# Minibinder design against a cyclic nucleotide-binding domain protein

The starting design was a 93-residue helical minibinder set against a cyclic nucleotide-binding domain-containing protein from Pseudomonadota.

Target: MSNQPQKNRLLACLPEAEQERLSPHLELVQMHLGQVVYESGVTLEHAYFPIDCIVSLLYVMSDGDSSETAMVGNEGMVGVSLFMGGEATSGRAVVQSDGQAFRLKAIVLKQEFKRSDALQHLLLRYTQALLTQITQTPNCVSKVMHRIPGTDRSISRKW

Starting design: MGYTKKEAIRKVNEYFDYYLEDDDLSSDERVEKNAALVGFVEQVLTGVMTEEQISEFFDMVENGASPKELFEYLKKVSPNPDMNKYYDEYLNR

Computed backbone of the complex, before any changes:
């Protein structure tokens, strides 16, 4: 057990057997502030499980002037589309705080996802929580600057 | 009926809960149904769906549409090549 999966809290939720099967495939990597983990439309080769870095997930709106974000720390993972059947996504991921993460090859993640009911339930629950976070995290920098109290009905005009 | 982003995602979370807790679904069925919900959320988050399209998607789910039918609908309403690539991986399974 040269790698300690429990340094990531999501992996720590797995039964010991699953952690032991994944451990030889976890690669410890340094993540650097501003590093682009993936771009929209690029095939993902790896999933990432932060240890003490933070990764921001970014979705650019169709109007191009705002984005939705979520933050992924050691409670989660980057690359949920990999077990949902695809390697591509419409968003991008960027490192927001230096630190380490475990990196796991996409093939290995997919194999374990199919094999382990425990991993499947855990990761699907995490996906649900992540998507909820994205909708509840306001983008204070975007065109929602019209969020200022007293802004007229232009906000409600959207539909 | 109109849906804000928050309302749409809240309603999707009810379906996530339902599928995750449904013991009658096979592993593949659970994954495919949840994958369709993820694709829908991404289209809502990127602002490419109208309120009518959001409502129609939920009607399809409630009327028992298969994952394949849901993916076909999402692909139809979104001309986004990245999302189409995602949907095609399920449609070609």
């Amino acid at each position: 057990m040269s790698n300690q999966p429990q340094k990531n809290r999501l992996l720590a939720c797995l039964p010991e057997a699953e952690q032991e099967r994944l451990s030889p495939h976890l690669e410890l990597v340094q993540m650097h502030l501003g590093q682009v983990v993936y771009e929209s439309g690029v095939t993902l080769e790896h999933a990432y499980f932060p240890i003490d870095c933070i990764v921001s997930l970014l979705y650019v709106m169709s109007d191009g002037d705002s984005s939705e974000t979520a933050m992924v720390g050691n409670e989660g993972m980057v690359g949920v589309s990999l077990f949902m059947g695809g390697e591509a996504t419409s968003g991008r991921a960027v490192v927001q705080s230096d630190g380490q993460a475990f990196r796991l090859k996409a093939i290995v993640l997919k194999q374990e996802f199919k094999r382990s009911d425990a991993l499947q339930h855990l990761l699907l629950r995490y996906t649900q929580a992540l998507l909820t976070q994205i909708t509840q995290t306001p983008n204070c920098v975007s065109k929602v600057m019209h969020r200022i109290p007293g802004t007229d009905r232009s906000i409600s005009r959207k539909w | 009926m109109g849906y804000t982003k928050k309302e749409a995602i809240r309603k999707v979370n009810e379906y996530f809960d339902y599928y995750l807790e449904d013991d009658d679904l096979s592993s593949d069925e659970r994954v495919e149904k949840n994958a369709a919900l993820v694709g829908f959320v991404e289209q809502v988050l990127t602002g490419v769906m109208t309120e009518e399209q959001i409502s129609e998607f939920f009607d399809m789910v409630e009327n028992g549409a298969s994952p394949k039918e849901l993916f076909e609908y999402l692909k139809k309403v979104s001309p986004n090549p990245d999302m189409n690539k995602y949907y095609d991986e399920y449609l070609n399974r």

The binder's first two helices lay along the target's helical stretch from Q120 to T135, with the second also reaching target Y59 and S62. Its fifth helix covered the target's M84–S90 loop. All structures and binding effects described here were computed, not measured. Each step made several replacements in the parent, the best design up to that point.

## Step 1

I9T, L20A, Y86W and E89D replaced binder residues touching target T135, L124/R125, M84/G86 and the G86 backbone, respectively. Predicted affinity fell. The variant could not be placed reliably, so its contacts were unknown, though trimming two hydrophobic side chains may have cost packing.

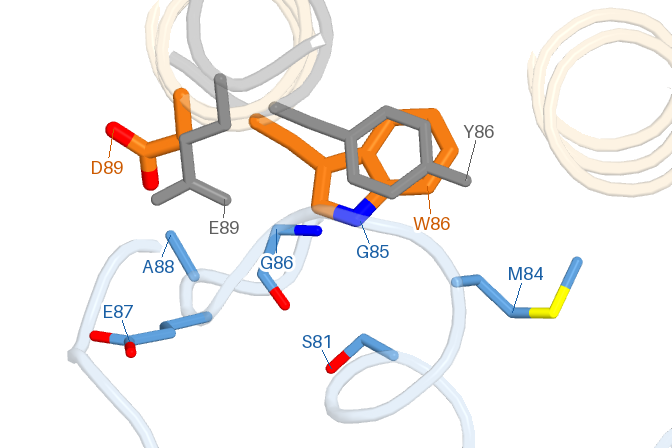
Binder Y86W and E89D near target M84–A88, with old side chains gray, new ones orange and target residues blue. Dashes in these pictures mark polar contacts in a single prediction; the text follows the consensus of the predictions, so the two can differ.

## Step 2

I9G and L20N changed the same first-helix contacts, R30S a residue resting on target L124, and E42L one hydrogen-bonded to target Y59, T89 and S90. This was a far poorer predicted binder, again without a dependable pose. Lost packing and hydrogen bonds were plausible causes, as was glycine's tendency to destabilize helices.

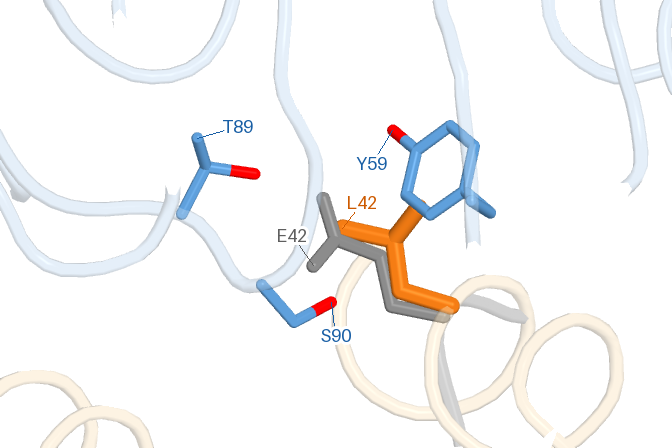
Binder E42L, laid onto the parent's pose, beside target Y59, T89 and S90.

## Step 3

V41Y altered a contact with target L131, while D82L and Y90I replaced residues hydrogen-bonded to target S40/G41 and the M84/G85 backbone. Predicted affinity hardly moved, and the parent stayed. Binder Y41 bonded to the target's L131 backbone, while binder L82 and I90 offered only packing, so gains and losses may have cancelled.

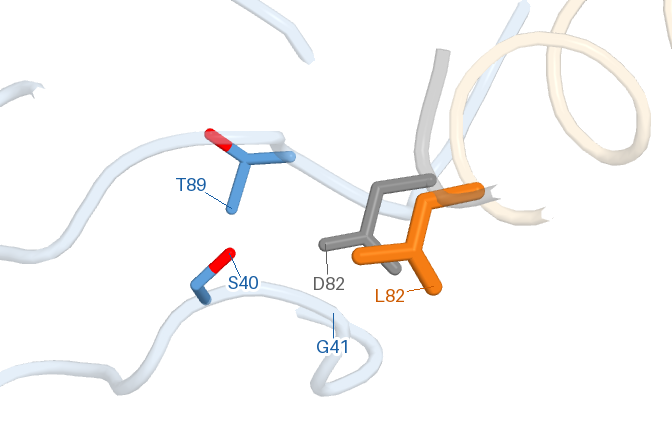
Binder D82L beside target S40, G41 and T89.

## Step 4

A35Y enlarged a residue against target M84, E42D shortened the link to target Y59, T89 and S90, and D82Y changed the partner of target S40/G41. The combination was predicted to be harmful. Binder Y35 bonded to the target's F83–G85 backbone, but binder Y90 lost its bonds there, suggesting competition for space. Binder D42 reached only target S90, and binder Y82 held nothing steadily.

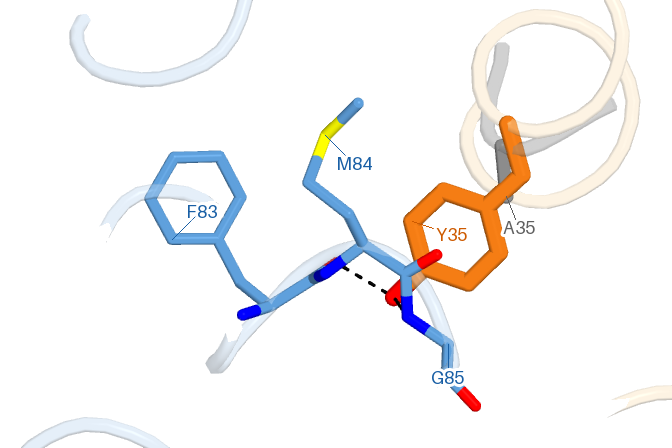
Binder A35Y beside target F83, M84 and G85.

## Step 5

R10K changed a residue with no steady target contact, N34L one that grazed target M84 and L124, and Y90F one bonded to the target's M84/G85 backbone. Predicted affinity rose sharply, and this became the parent. Binder L34 packed against target L124, and binder F90 still covered target M84/G85 without a hydroxyl. A hydrophobic side chain probably suited the greasy patch beside position 34, although no replacement was tested alone.

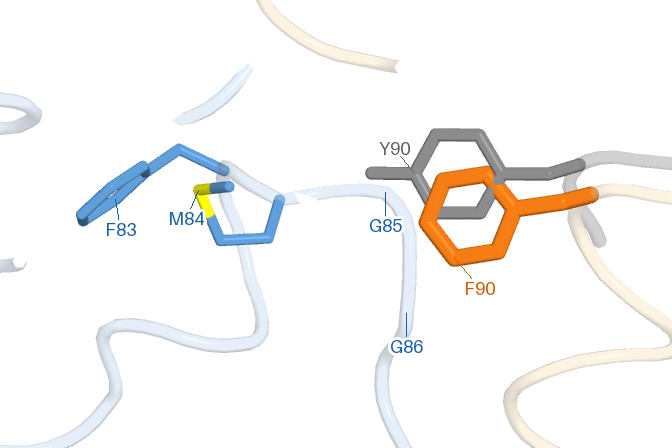
Binder Y90F beside target F83–G86.

## Step 6

E21Q neutralized a salt-bridge partner of target R125, S27A removed a hydroxyl bonded to target Q120, and F90D replaced the ring on target M84/G85. Together they were predicted to be harmless but brought no gain, so the parent stayed. Those interactions faded, yet the binder shifted and its L34 and V38 settled against target M84, perhaps compensating.

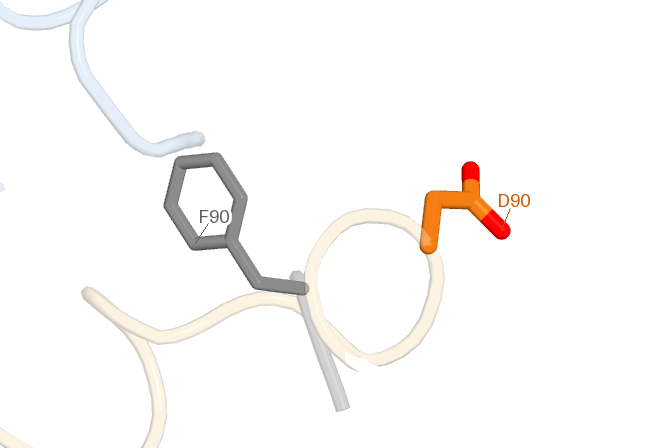
Binder F90D, with the parent laid onto the new pose and no target residue close enough to draw.

## Step 7

K10R and Y18K changed residues with no lasting target contact, and Y86I replaced a ring resting on target G86. The result was a better predicted binder and the new parent. Binder I86 packed on target G85 and A88, and binder K85 also reached A88. A compact, branched side chain may have fitted this loop more closely.

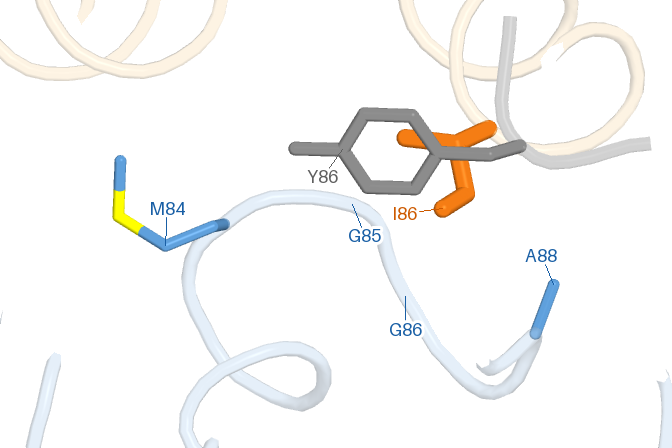
Binder Y86I beside target M84, G85, G86 and A88.

## Step 8

K5R, L34Q, E42M and I86T changed the partners of target E68, L124, Y59/S90 and G85/A88, respectively. Predicted affinity decreased. Binder R5 kept the salt bridge and Q34 still met target L124, but binder M42 could not bond to target S90. Binder T86 traded packing for a bond to the target's A88 backbone. Making two hydrophobic contacts polar probably contributed.

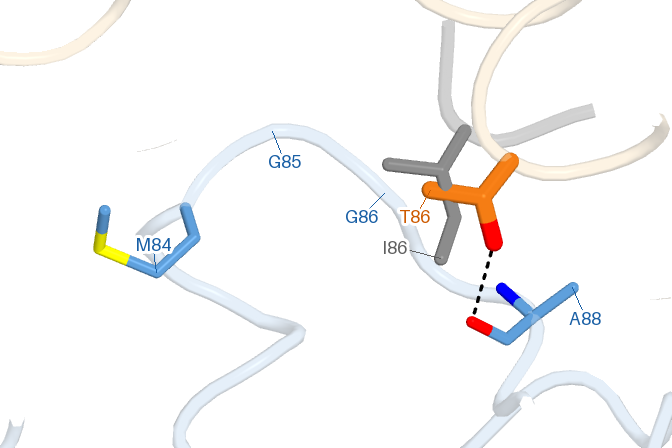
Binder I86T beside target M84, G85, G86 and A88.

## Step 9

F16V shrank a ring on target Q128, D17K reversed a charge engaging target R125 and Q128, and T46L replaced a residue bonded to target S62. Predicted affinity fell steeply. Binder V16 still touched target Q128, but the salt bridges from binder positions 17 and 21 vanished. Binder L46 met target Y59, and the bonds to target S62 were lost. Lysine facing arginine was a likely liability.

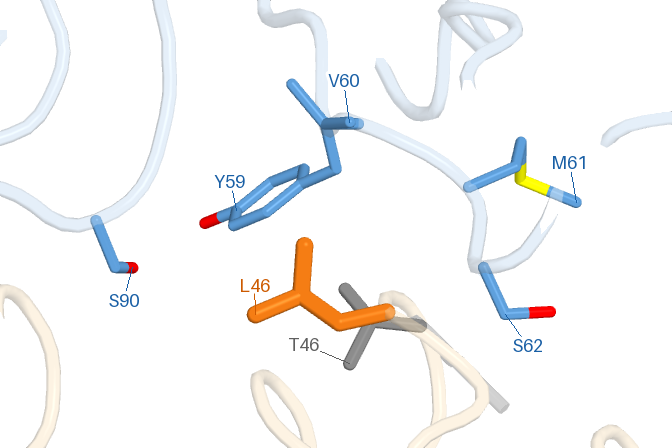
Binder T46L beside target Y59–S62 and S90.

## Step 10

L34N, I86Y and F90Y restored the starting residues at contacts with target L124, G85/A88 and M84/G85. The reversal was predicted to be very harmful. Binder N34 only skimmed the target, Y86 returned to target G86, and binder Y90 kept the packing. This suggested that the earlier gains lay largely among these three positions.

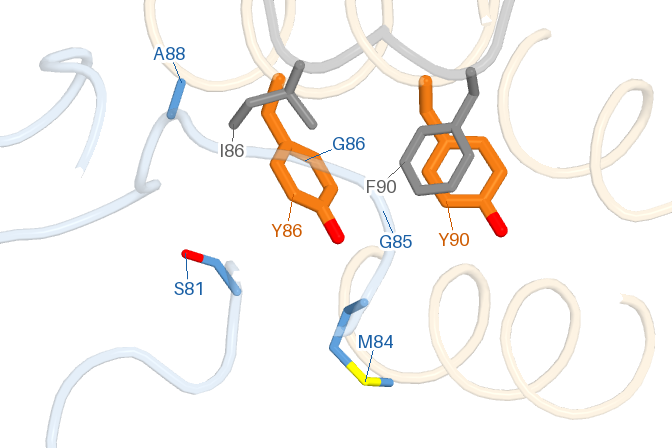
Binder I86Y and F90Y beside target S81, M84–G86 and A88.

## Step 11

M1Q, E32D and S55E changed residues without steady target contacts, while L34I reshaped the side chain on target L124. Predicted affinity increased, and all four replacements were carried forward. Binder I34 touched both target M84 and L124, and binder E89 gained bonds to the target's E87/A88 backbone. Isoleucine may have filled the patch better, though the other replacements could have helped.

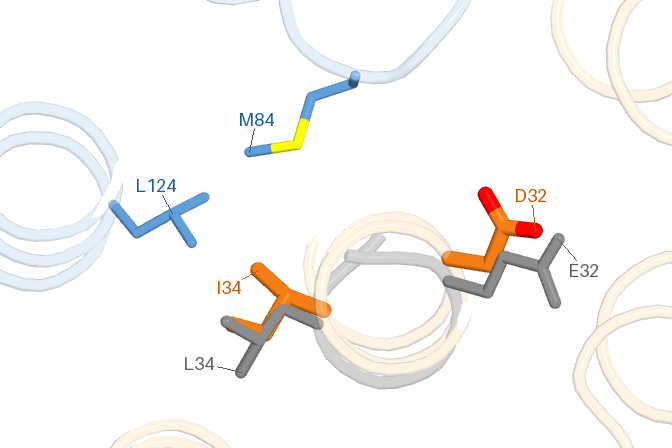
Binder L34I and E32D, with target M84 and L124.

## Step 12

F16V and D17K changed the partners of target T127/Q128 and R125/Q128, while K33Y and F71Y involved no established contact. The variant was a poorer predicted binder. Binder V16 missed target T127, both acidic links to target R125 disappeared, and binder Y71 merely brushed target M84. With binder T46 intact, the first-helix changes were the likelier cause.

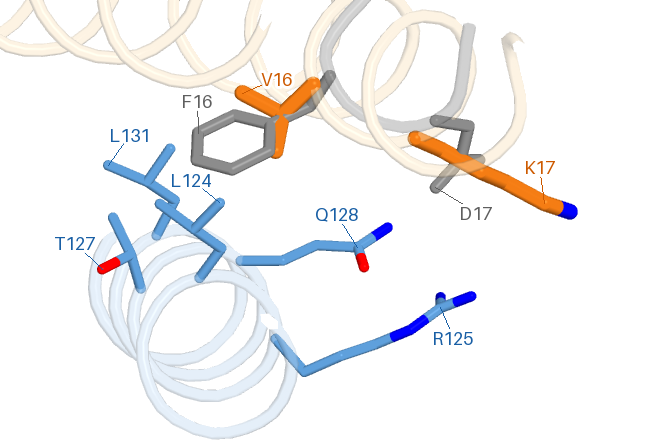
Binder F16V and D17K beside target L124, R125, T127, Q128 and L131.

## Step 13

F16L, V31L and T46S altered contacts with target T127/Q128, F113/Q120 and V60/S62, and E72K changed a residue with no steady partner. Predicted affinity dropped greatly. Binder L16 lost target T127, binder L31 exchanged target Q120 for M84, and binder S46 kept its bonds but left target V60. These modest packing changes did not fully explain so large a fall.

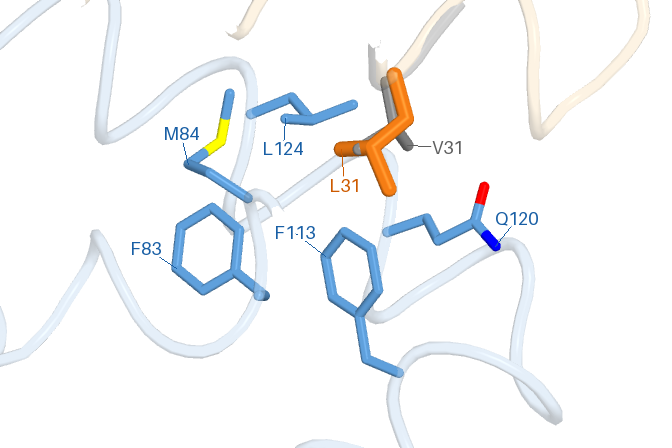
Binder V31L beside target F83, M84, F113, Q120 and L124.

## Step 14

K6I changed a residue grazing target T135, alongside D17K and T46L at the contacts with target R125/Q128 and V60/S62. The set was predicted to be harmful. Binder I6 packed on target T135, which apparently could not offset losing the salt bridges to target R125 and position 46's bonds to target S62.

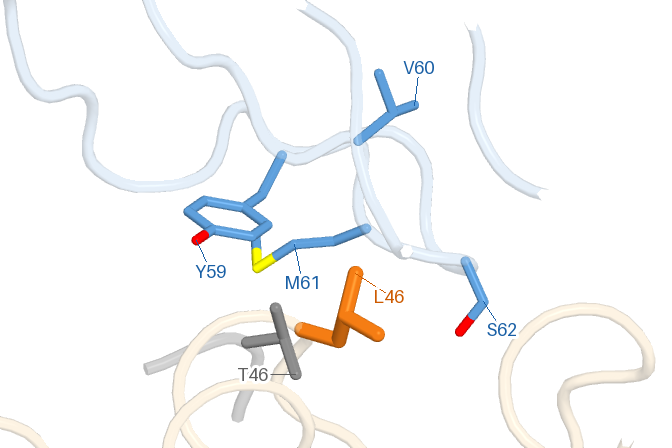
Binder T46L beside target Y59–S62.

## Step 15

F16V, D17K and T46L were repeated on the newer parent, at contacts with target T127/Q128, R125/Q128 and V60/S62. Predicted affinity fell. Binder L46 retained a backbone bond to target S62, but the links to target R125, T127 and V60 were gone, again suggesting costs in both charge pairing and fit.

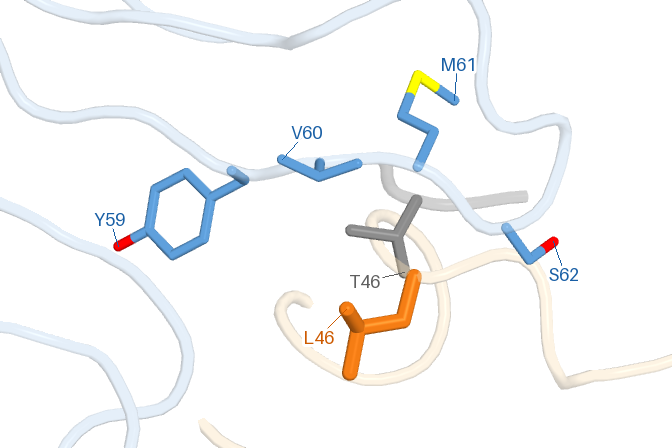
Binder T46L near target Y59, V60, M61 and S62.

## Step 16

F16V and T46L, at target T127/Q128 and V60/S62, came with F71H, at a position lacking steady contact. This made a poorer predicted binder. The bonds to target S62 survived, but packing on target T127 and V60 did not. Since binder D17 remained, charge reversal was probably not the only problem in the related variants.

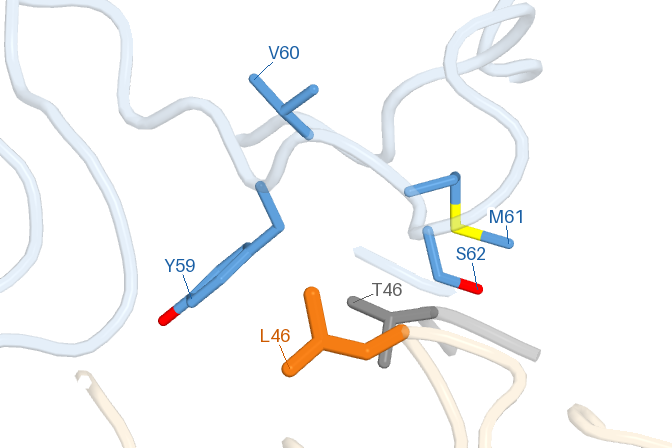
Binder T46L against the target's Y59–S62 segment.

## Step 17

K5I removed the charge paired with target E68, F16H changed the ring on target T127/Q128, and A35Q enlarged the residue on target M84. Predicted affinity decreased. Binder H16 and Q35 bonded to the target's backbone at L124 and M84, which seemingly did not repay the lost salt bridge and T127 packing.

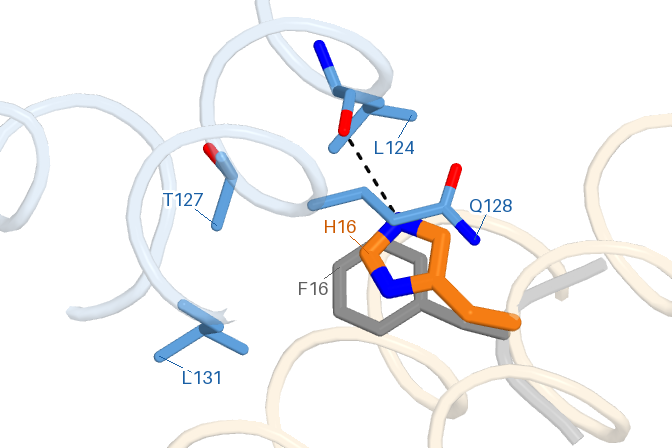
Binder F16H beside target L124, T127, Q128 and L131.

## The best design and what the predictions favor

The design from step 11 finished best. It carried M1Q, Y18K, E32D, N34I, S55E, Y86I and Y90F, had a confidently modelled interface, and was a far better predicted binder than the start.

Final design: QGYTKKEAIRKVNEYFDKYLEDDDLSSDERVDKIAALVGFVEQVLTGVMTEEQIEEFFDMVENGASPKELFEYLKKVSPNPDMNKIYDEFLNR

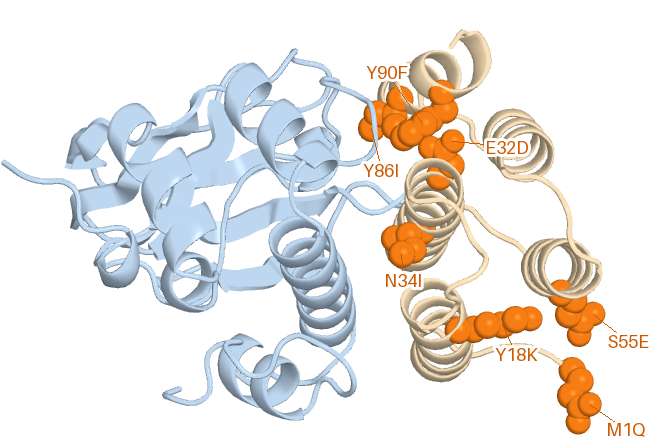
The final complex, with the target pale blue, the binder pale orange and side chains differing from the start as orange spheres.

The predictions favored hydrophobic packing around the target's M84–S90 loop and L124: isoleucine at binder 34 and 86, with small A35 and V31 nearby. Phenylalanine suited binder 90, though that position tolerated change. Along the target's helix, they favored keeping binder I9, F16 and L20 for packing and acidic D17 facing target R125. At the other edge, they favored binder K5 by target E68, E42 by target Y59/S90, and T46 against target V60/S62.

Because replacements came in groups, these preferences remained inferences. The predictions argued against a positive charge facing target R125, smaller residues at binder 9, 16 or 20, polar residues at binder 34, and giving up close packing or a salt bridge for new hydrogen bonds to the target's backbone.